Researcher: This site on the YlxP-like protein from a SAR202 cluster bacterium mixes greasy strand residues with acids and histidines. How does an antibody Fv cover the former while satisfying the latter?

Target: MNVAACVVTLHLFDTYSLKEKRSLIQSLMTQLRGRYNISLAEVESQEHLSLAVLGISCVNTGAAHAQETLDSVVRFIDSKIVGRAEVVDVQTEVLGGFNC

Starting Fv: VH: EVKLHQSGAELVNPGASVKISCKAPGYFKLGQKIEWVKQRPGHGLEWIGEIKLVTEKTNYNEKFKDKATFTADTSSNTAYMQLSSLTSDDSAVYYCAKIIWIYWGQGTTVTVSS VL: DIELTQSPSSMYASLGERVTITCKASQDVGKKVNWFQQKPGKSPKTLIYHASLLMDGVPSRFSGSGSGQDYSLIISSLEFEDMGIYYCLQNYSKPRTFGGGTKLELK

Predicted starting complex, target first:
């Protein structure tokens, strides 16, 4: 069993309140959860208006399949946020060796 | 406010080792990393390397691979850098940073006595 | 290793003056350039990331631009608190590398 995780850092344009930020981030997270079998949350910098840091994880029997799922998630984020935000960093790790 | 807190200044003898700590609030998450940086007058800023905090996977600048060793302790949310075989060239301020270099520690001054 | 050539190495400028600091990479770095300000005895402070994106709480007089190999930090109207040393960093490839710094002093 393999766990793939990534930390995605976003810059948010034209965000002037934490309410606006949370609305954007919650909308994105809802769309991701509806499309992918993943766990996700905002994991850092919750107090910043223009910066969002998302943690995303999934499990799979193969490390390559887990990585492919996260690659698809990042591409979807990129396409969905055009004009409203920008992906500025992606850090990915695969943790394997879990026996059931 | 999220801050990185580093251990205090060190005065050490040549040939000794020193271990610098960098503590973050919260807890370490899979995929997060700490960057380590050296600053010495006349040499500017130099990247020493990085450590992924949960898996302890490292990437060292080749220049420092025989000098620095990174570890992390998830139970205390603390990253460590050990510097070995100290010489006067190792006298510097050392920083940790995270999240695309947005958060910086306050720095740790290491002075290697002659 | 990607070399960052930062210009000028030092300069004097008057209050209200437009200041431009440049950072030239030895290869294309895909806009993965950060700019830092450092005051004496303090840690670096991030002003700009991803070439042009302004950090929260940084005054709007700061801006960044560039692509490929050529990047600039611009202060549109210099303030007294802007004195210090400015560094660029490329976050495109490992090892990560910094520019040599630009010391900005009041004329």
């Amino acid at each position: 069993m393999n766990v793939a995780a990534c930390v995605v850092t976003l810059h948010l344009f034209d965000t002037y309140s934490l309410k606006e930020k949370r609305s954007l981030i919650q909308s994105l997270m809802t769309q991701l959860r509806g499309r992918y079998n993943i766990s996700l949350a905002e994991v850092e910098s919750q107090e910043h208006l223009s910066l969002a840091v998302l943690g995303i994880s999934c499990v799979n029997t193969g490390a390559a399949h887990a990585q492919e799922t996260l690659d698809s998630v990042v591409r979807f984020i990129d396409s969905k946020i055009v004009g409203r935000a920008e992906v500025v960093d992606v850090q990915t790790e695969v943790l394997g060796g879990f026996n059931c | 406010e999220v801050k990185l807190h580093q251990s205090g200044a060190e005065l050490v003898n040549p040939g000794a080792s020193v271990k610098i700590s960098c503590k973050a609030p919260g807890y370490f998450k899979l995929g997060q990393k700490i960057e380590w940086v050296k600053q010495r007058p006349g040499h500017g800023l130099e990247w020493i390397g990085e450590i992924k905090l949960v898996t302890e996977k490292t990437n060292y600048n080749e220049k420092f691979k025989d000098k620095a060793t990174f570890t992390a302790d998830t139970s205390s949310n603390t990253a460590y850098m050990q510097l070995s075989s100290l010489t006067s060239d190792d006298s510097a301020v050392y920083y940790c940073a995270k999240i695309i270099w947005i958060y910086w520690g306050q720095g740790t001054t290491v002075t290697v006595s002659s | 290793d990607i070399e960052l050539t930062q210009s000028p190495s030092s300069m004097y400028a008057s209050l209200g003056e437009r200041v431009t600091i440049t950072c030239k990479a030895s290869q294309d770095v895909g806009k993965k350039v950060n700019w830092f300000q450092q005051k004496p005895g303090k840690s670096p402070k991030t002003l700009i990331y991803h070439a042009s994106l302004l950090m929260d709480g940084v005054p709007s007089r700061f801006s960044g631009s560039g692509s490929g190999q050529d990047y600039s930090l611009i202060i549109s109207s210099l303030e007294f608190e802007d004195m210090g040393i400015y560094y660029c960093l490329q976050n495109y490839s490992k090892p990560r590398t910094f520019g040599g710094g630009t010391k900005l002093e009041l004329k």

Modeller: All structures and binding outcomes here are computed, not measured. Numbering runs sequentially along each chain, and antibody residues are marked heavy or light.

Researcher: Heavy Y103 in CDR-H3 hydrogen-bonds to target S45. Which way does affinity move with Y103→L?

Modeller: Sharply downward, by prediction. The candidate has no reliable binding pose. Leucine lacks both ring and hydroxyl, and either could matter.

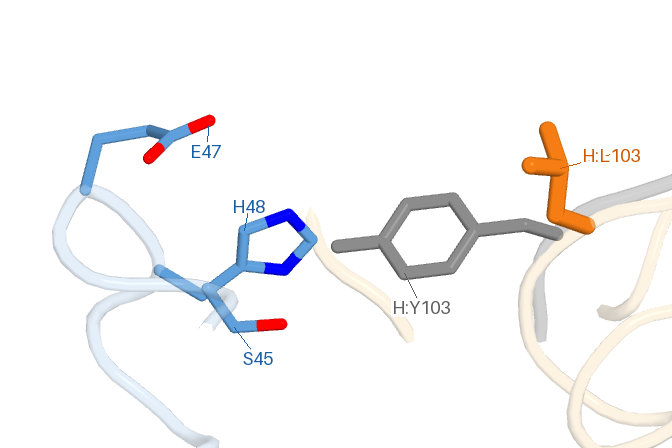
Heavy Y103→L beside target S45, E47 and H48, with the old side chain gray, the new orange and the target blue. Here and below, any dashes link polar atoms that lie close in one sampled model; the text counts only contacts that most of the models share.

Researcher: Heavy L30 in CDR-H1 rests against target A5 and E93. Is L30→T predicted to bind more strongly?

Modeller: No, it appears to bind far more weakly. No convincing pose emerges; threonine may be too short and polar for this patch.

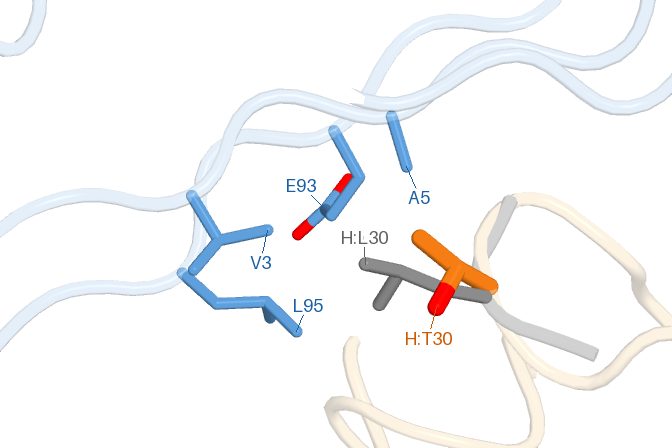
Heavy L30→T with target V3, A5, E93 and L95.

Researcher: Heavy V54 in CDR-H2 has no consistent target contact. Is binding impaired by V54→F?

Modeller: No, predicted binding is preserved. The ring reaches target L95 without a clear benefit, so the incumbent keeps valine.

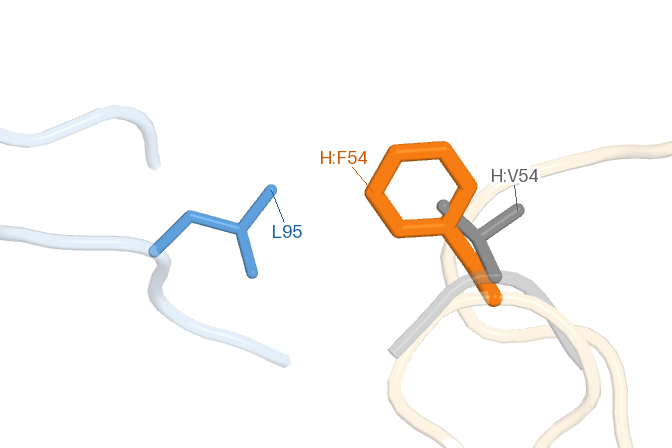
Heavy V54→F with target L95.

Researcher: Light L54 in CDR-L2 grazes target H11 and S50. So if I introduce L54→F, does binding go down?

Modeller: No, it holds steady in the model. Phenylalanine is just as peripheral. Heavy E1 gains a backbone hydrogen bond to target E47, but the incumbent stands.

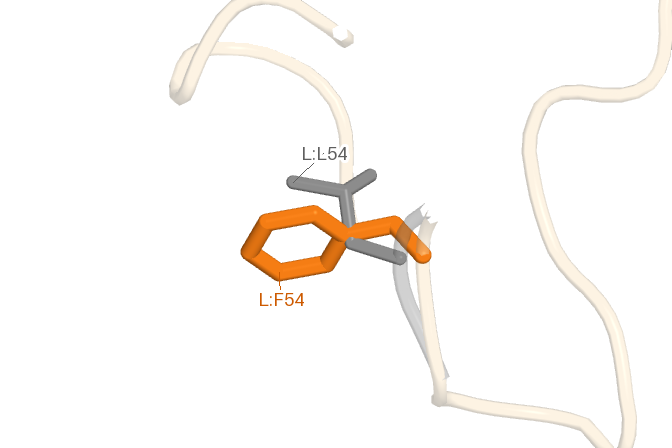
Light L54→F, with no target residue near enough to draw.

Researcher: Heavy I102 in CDR-H3 sits against target L51. Where does affinity go with I102→T?

Modeller: Predicted affinity falls steeply. The pose becomes uncertain. Threonine keeps the branching but is smaller and polar, which suggests that target L51 needs a hydrophobic partner.

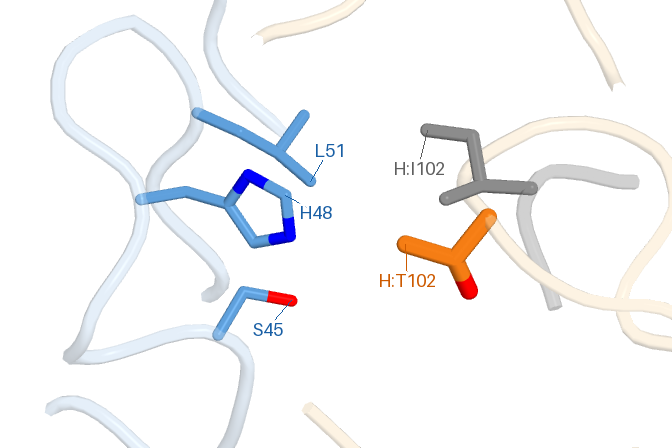
Heavy I102→T laid onto the earlier pose, with target S45, H48 and L51.

Researcher: Heavy I99, in the same loop, contacts target E44. Is I99→L predicted to bind more strongly?

Modeller: Yes, it appears to, and it becomes the incumbent. Leucine meets target T9 and V53, probably better company for a hydrocarbon than an acid, although heavy K33 loses its packing against target Q91.

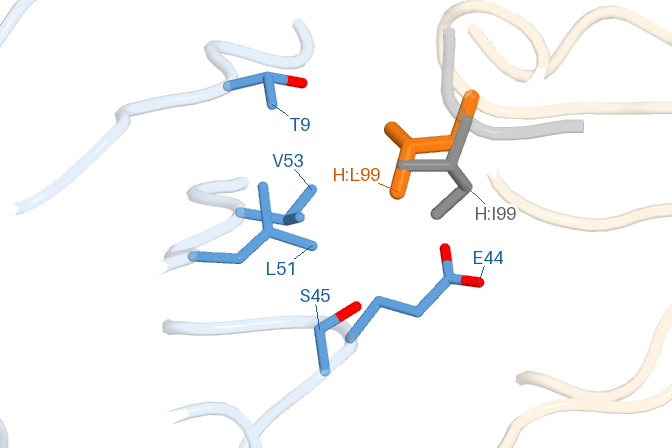
Heavy I99→L with target T9, E44, S45, L51 and V53.

Researcher: Light L54 still skims target H11 and S50. Does L54→Y impair binding?

Modeller: No, modelled binding is preserved, and leucine stays. Tyrosine, like phenylalanine, hardly reaches those residues, so this side chain seems to contribute little.

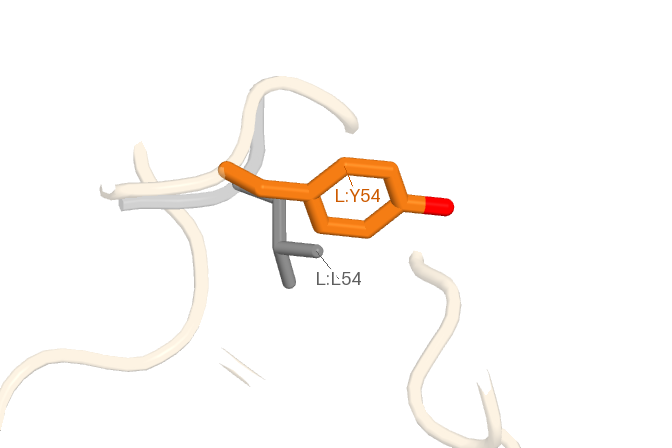
Light L54→Y, with no target residue near enough to draw.

Researcher: Heavy V54 now brushes target E93 and L95. If I introduce V54→F on this incumbent, does binding go down?

Modeller: No, it is predicted to go up, and the substitution is kept. The ring again lies against target L95. Heavy L99 may alter how the Fv sits, but the contacts don't explain why the same packing helps only now.

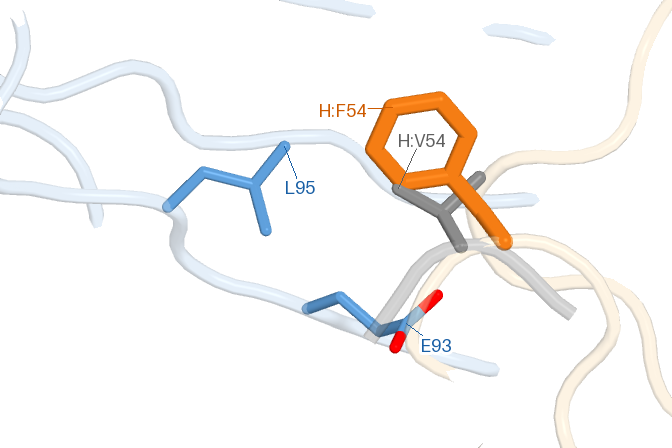
Heavy V54→F with target E93 and L95.

Researcher: Light L53 in CDR-L2 leans on target H11 and F13. Which direction does affinity take with L53→I?

Modeller: Far downward in the prediction. Isoleucine keeps target H11 but loses F13. Light Y49 also loses its packing and hydrogen bond with target H11, and heavy Q32 its bond to target E44. Branching nearer the backbone may disturb the local fit.

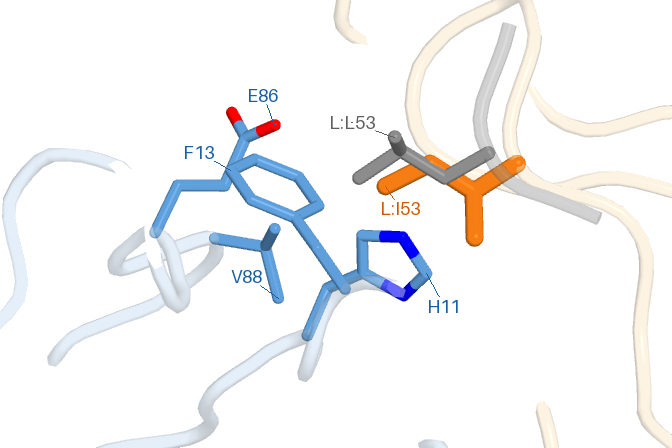
Light L53→I with target H11, F13, E86 and V88.

Researcher: Heavy L30 now touches target A5, E93 and L95. Is L30→P expected to bind more strongly?

Modeller: No, it appears much weaker, with no dependable pose. Like threonine, proline lacks leucine's hydrophobic reach, and it may also distort the loop.

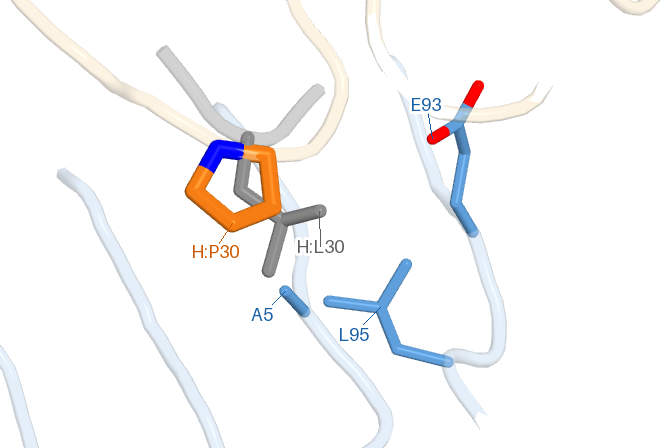
Heavy L30→P with target A5, E93 and L95.

Researcher: Heavy Q32 in CDR-H1 hydrogen-bonds to target E44. Is binding impaired by Q32→D?

Modeller: Yes, severely, according to the prediction. Aspartate puts a negative charge near target E44, and heavy G31 loses its backbone hydrogen bond to target E93. Those costs apparently outweigh new salt bridges from heavy K29 to target E44 and heavy K52 to target E93.

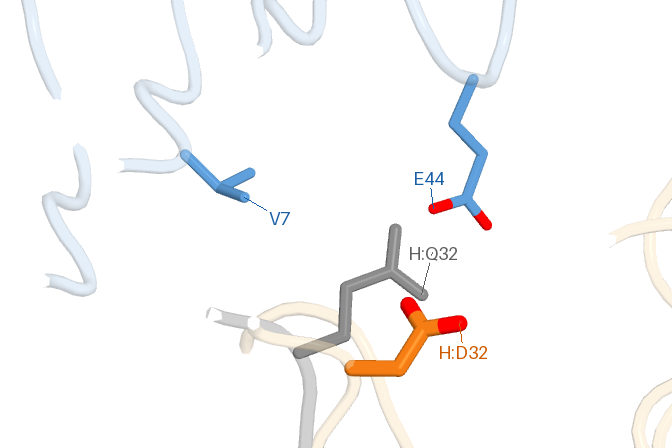
Heavy Q32→D with target V7 and E44.

Researcher: Heavy Y27 in CDR-H1 only brushes target E42, V43 and Q46. If I introduce Y27→R, does binding drop?

Modeller: No, computed binding holds steady, and tyrosine stays. Arginine finds no lasting partner despite the nearby acid. Heavy Q32 loses its bond to target E44, which suggests that bond is dispensable.

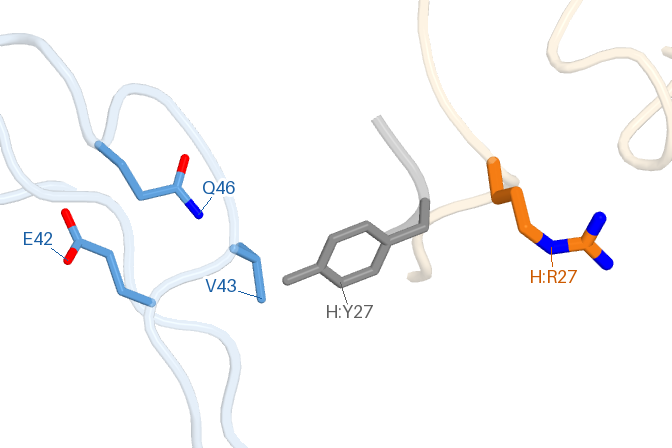
Heavy Y27→R with target E42, V43 and Q46.

Researcher: Light M55 in CDR-L2 now makes only glancing contact with target H48. Which way does affinity move with M55→L?

Modeller: Nowhere; predicted affinity stays put, as does the incumbent. Leucine's contact is equally faint, and the bond from heavy Q32 to target E44 again disappears without evident cost.

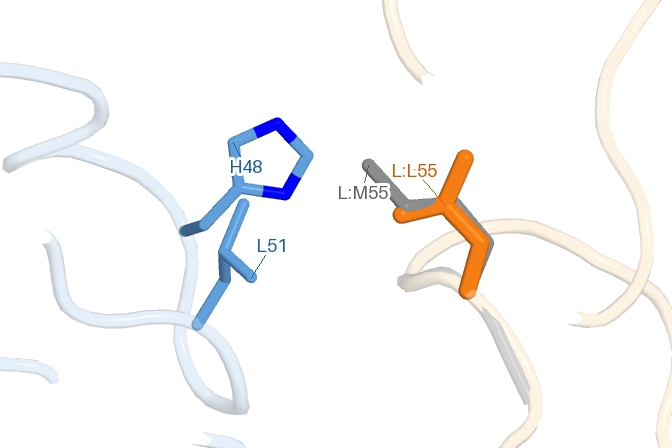
Light M55→L with target H48 and L51.

Researcher: Neighbouring light D56 nestles against target H48, L49 and S50, hydrogen-bonding to the H48 and S50 side chains and the L49 and S50 backbone. Is D56→E predicted to bind more strongly?

Modeller: No, it appears to bind more weakly. Glutamate keeps target H48 and L49 but loses S50 entirely, while heavy V2 gains contact with target E44. The charge is unchanged, so the longer side chain probably fits this loop poorly.

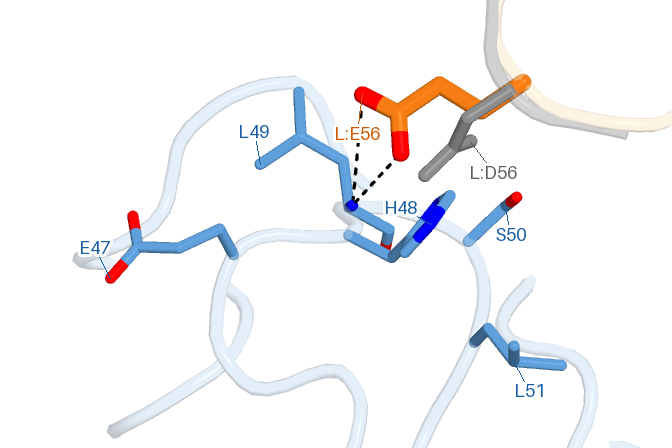
Light D56→E with target E47, H48, L49, S50 and L51.

Researcher: Heavy K29 in CDR-H1 has no stable target contact in the incumbent. Is binding impaired by K29→Y?

Modeller: Not at all; predicted binding is enhanced, giving a new incumbent. Tyrosine covers target V7, V43 and E44 and hydrogen-bonds to that glutamate. A ring with a polar tip plausibly suits valines beside an acid. Heavy K52 gains a bond to the target T92 backbone, while heavy Q32 loses its bond to target E44.

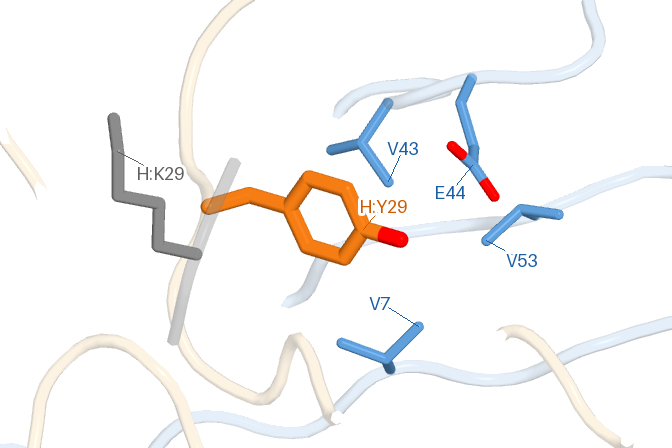
Heavy K29→Y with target V7, V43, E44 and V53.

Researcher: Light M55 still grazes target H48. If I introduce M55→F, does binding go down?

Modeller: No, it is predicted to hold steady. The ring makes fuller contact with target H48 without a clear gain, so methionine stays.

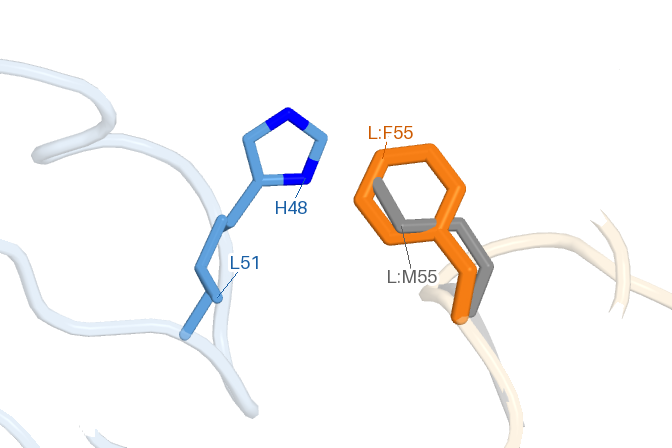
Light M55→F with target H48 and L51.

Researcher: Which design is best overall?

Modeller: The one carrying heavy K29→Y + V54→F + I99→L. It is predicted to bind far better than the start, with a confidently modelled interface.

Final Fv: VH: EVKLHQSGAELVNPGASVKISCKAPGYFYLGQKIEWVKQRPGHGLEWIGEIKLFTEKTNYNEKFKDKATFTADTSSNTAYMQLSSLTSDDSAVYYCAKLIWIYWGQGTTVTVSS VL: DIELTQSPSSMYASLGERVTITCKASQDVGKKVNWFQQKPGKSPKTLIYHASLLMDGVPSRFSGSGSGQDYSLIISSLEFEDMGIYYCLQNYSKPRTFGGGTKLELK

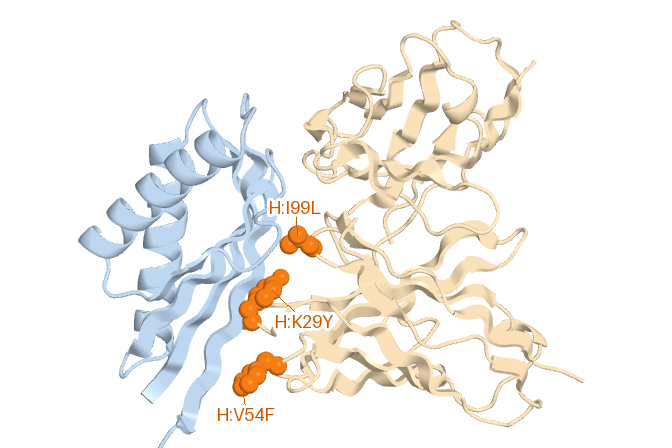
The whole final complex, target pale blue and binder pale orange, with side chains that differ from the start as orange spheres.

Researcher: What does this target want from a binder?

Modeller: The predictions favor well-fitted hydrophobic side chains along its strands: heavy L30 against target A5 and L95, heavy L99 against target V53, heavy I102 against target L51 and, with heavy L99 present, heavy F54 against target L95. Shape counts, since leucine beats isoleucine both at heavy 99 and at light 53, beside target H11 and F13.

For polar groups, they favor tyrosine at heavy 29 for target E44, tyrosine at heavy 103 for target S45 and H48, and a short aspartate at light 56 for the target's H48–S50 loop. Heavy K98 pairs with target E44, and light Y49 and H50 bond to target H11 and E86 respectively, though no candidate tests those positions.

They argue against an acid at heavy 32, threonine at heavy 30 or 102, proline at heavy 30, leucine at heavy 103 and a longer acid at light 56. The substitutions at heavy 27, light 54 and light 55 offer no clear predicted gain.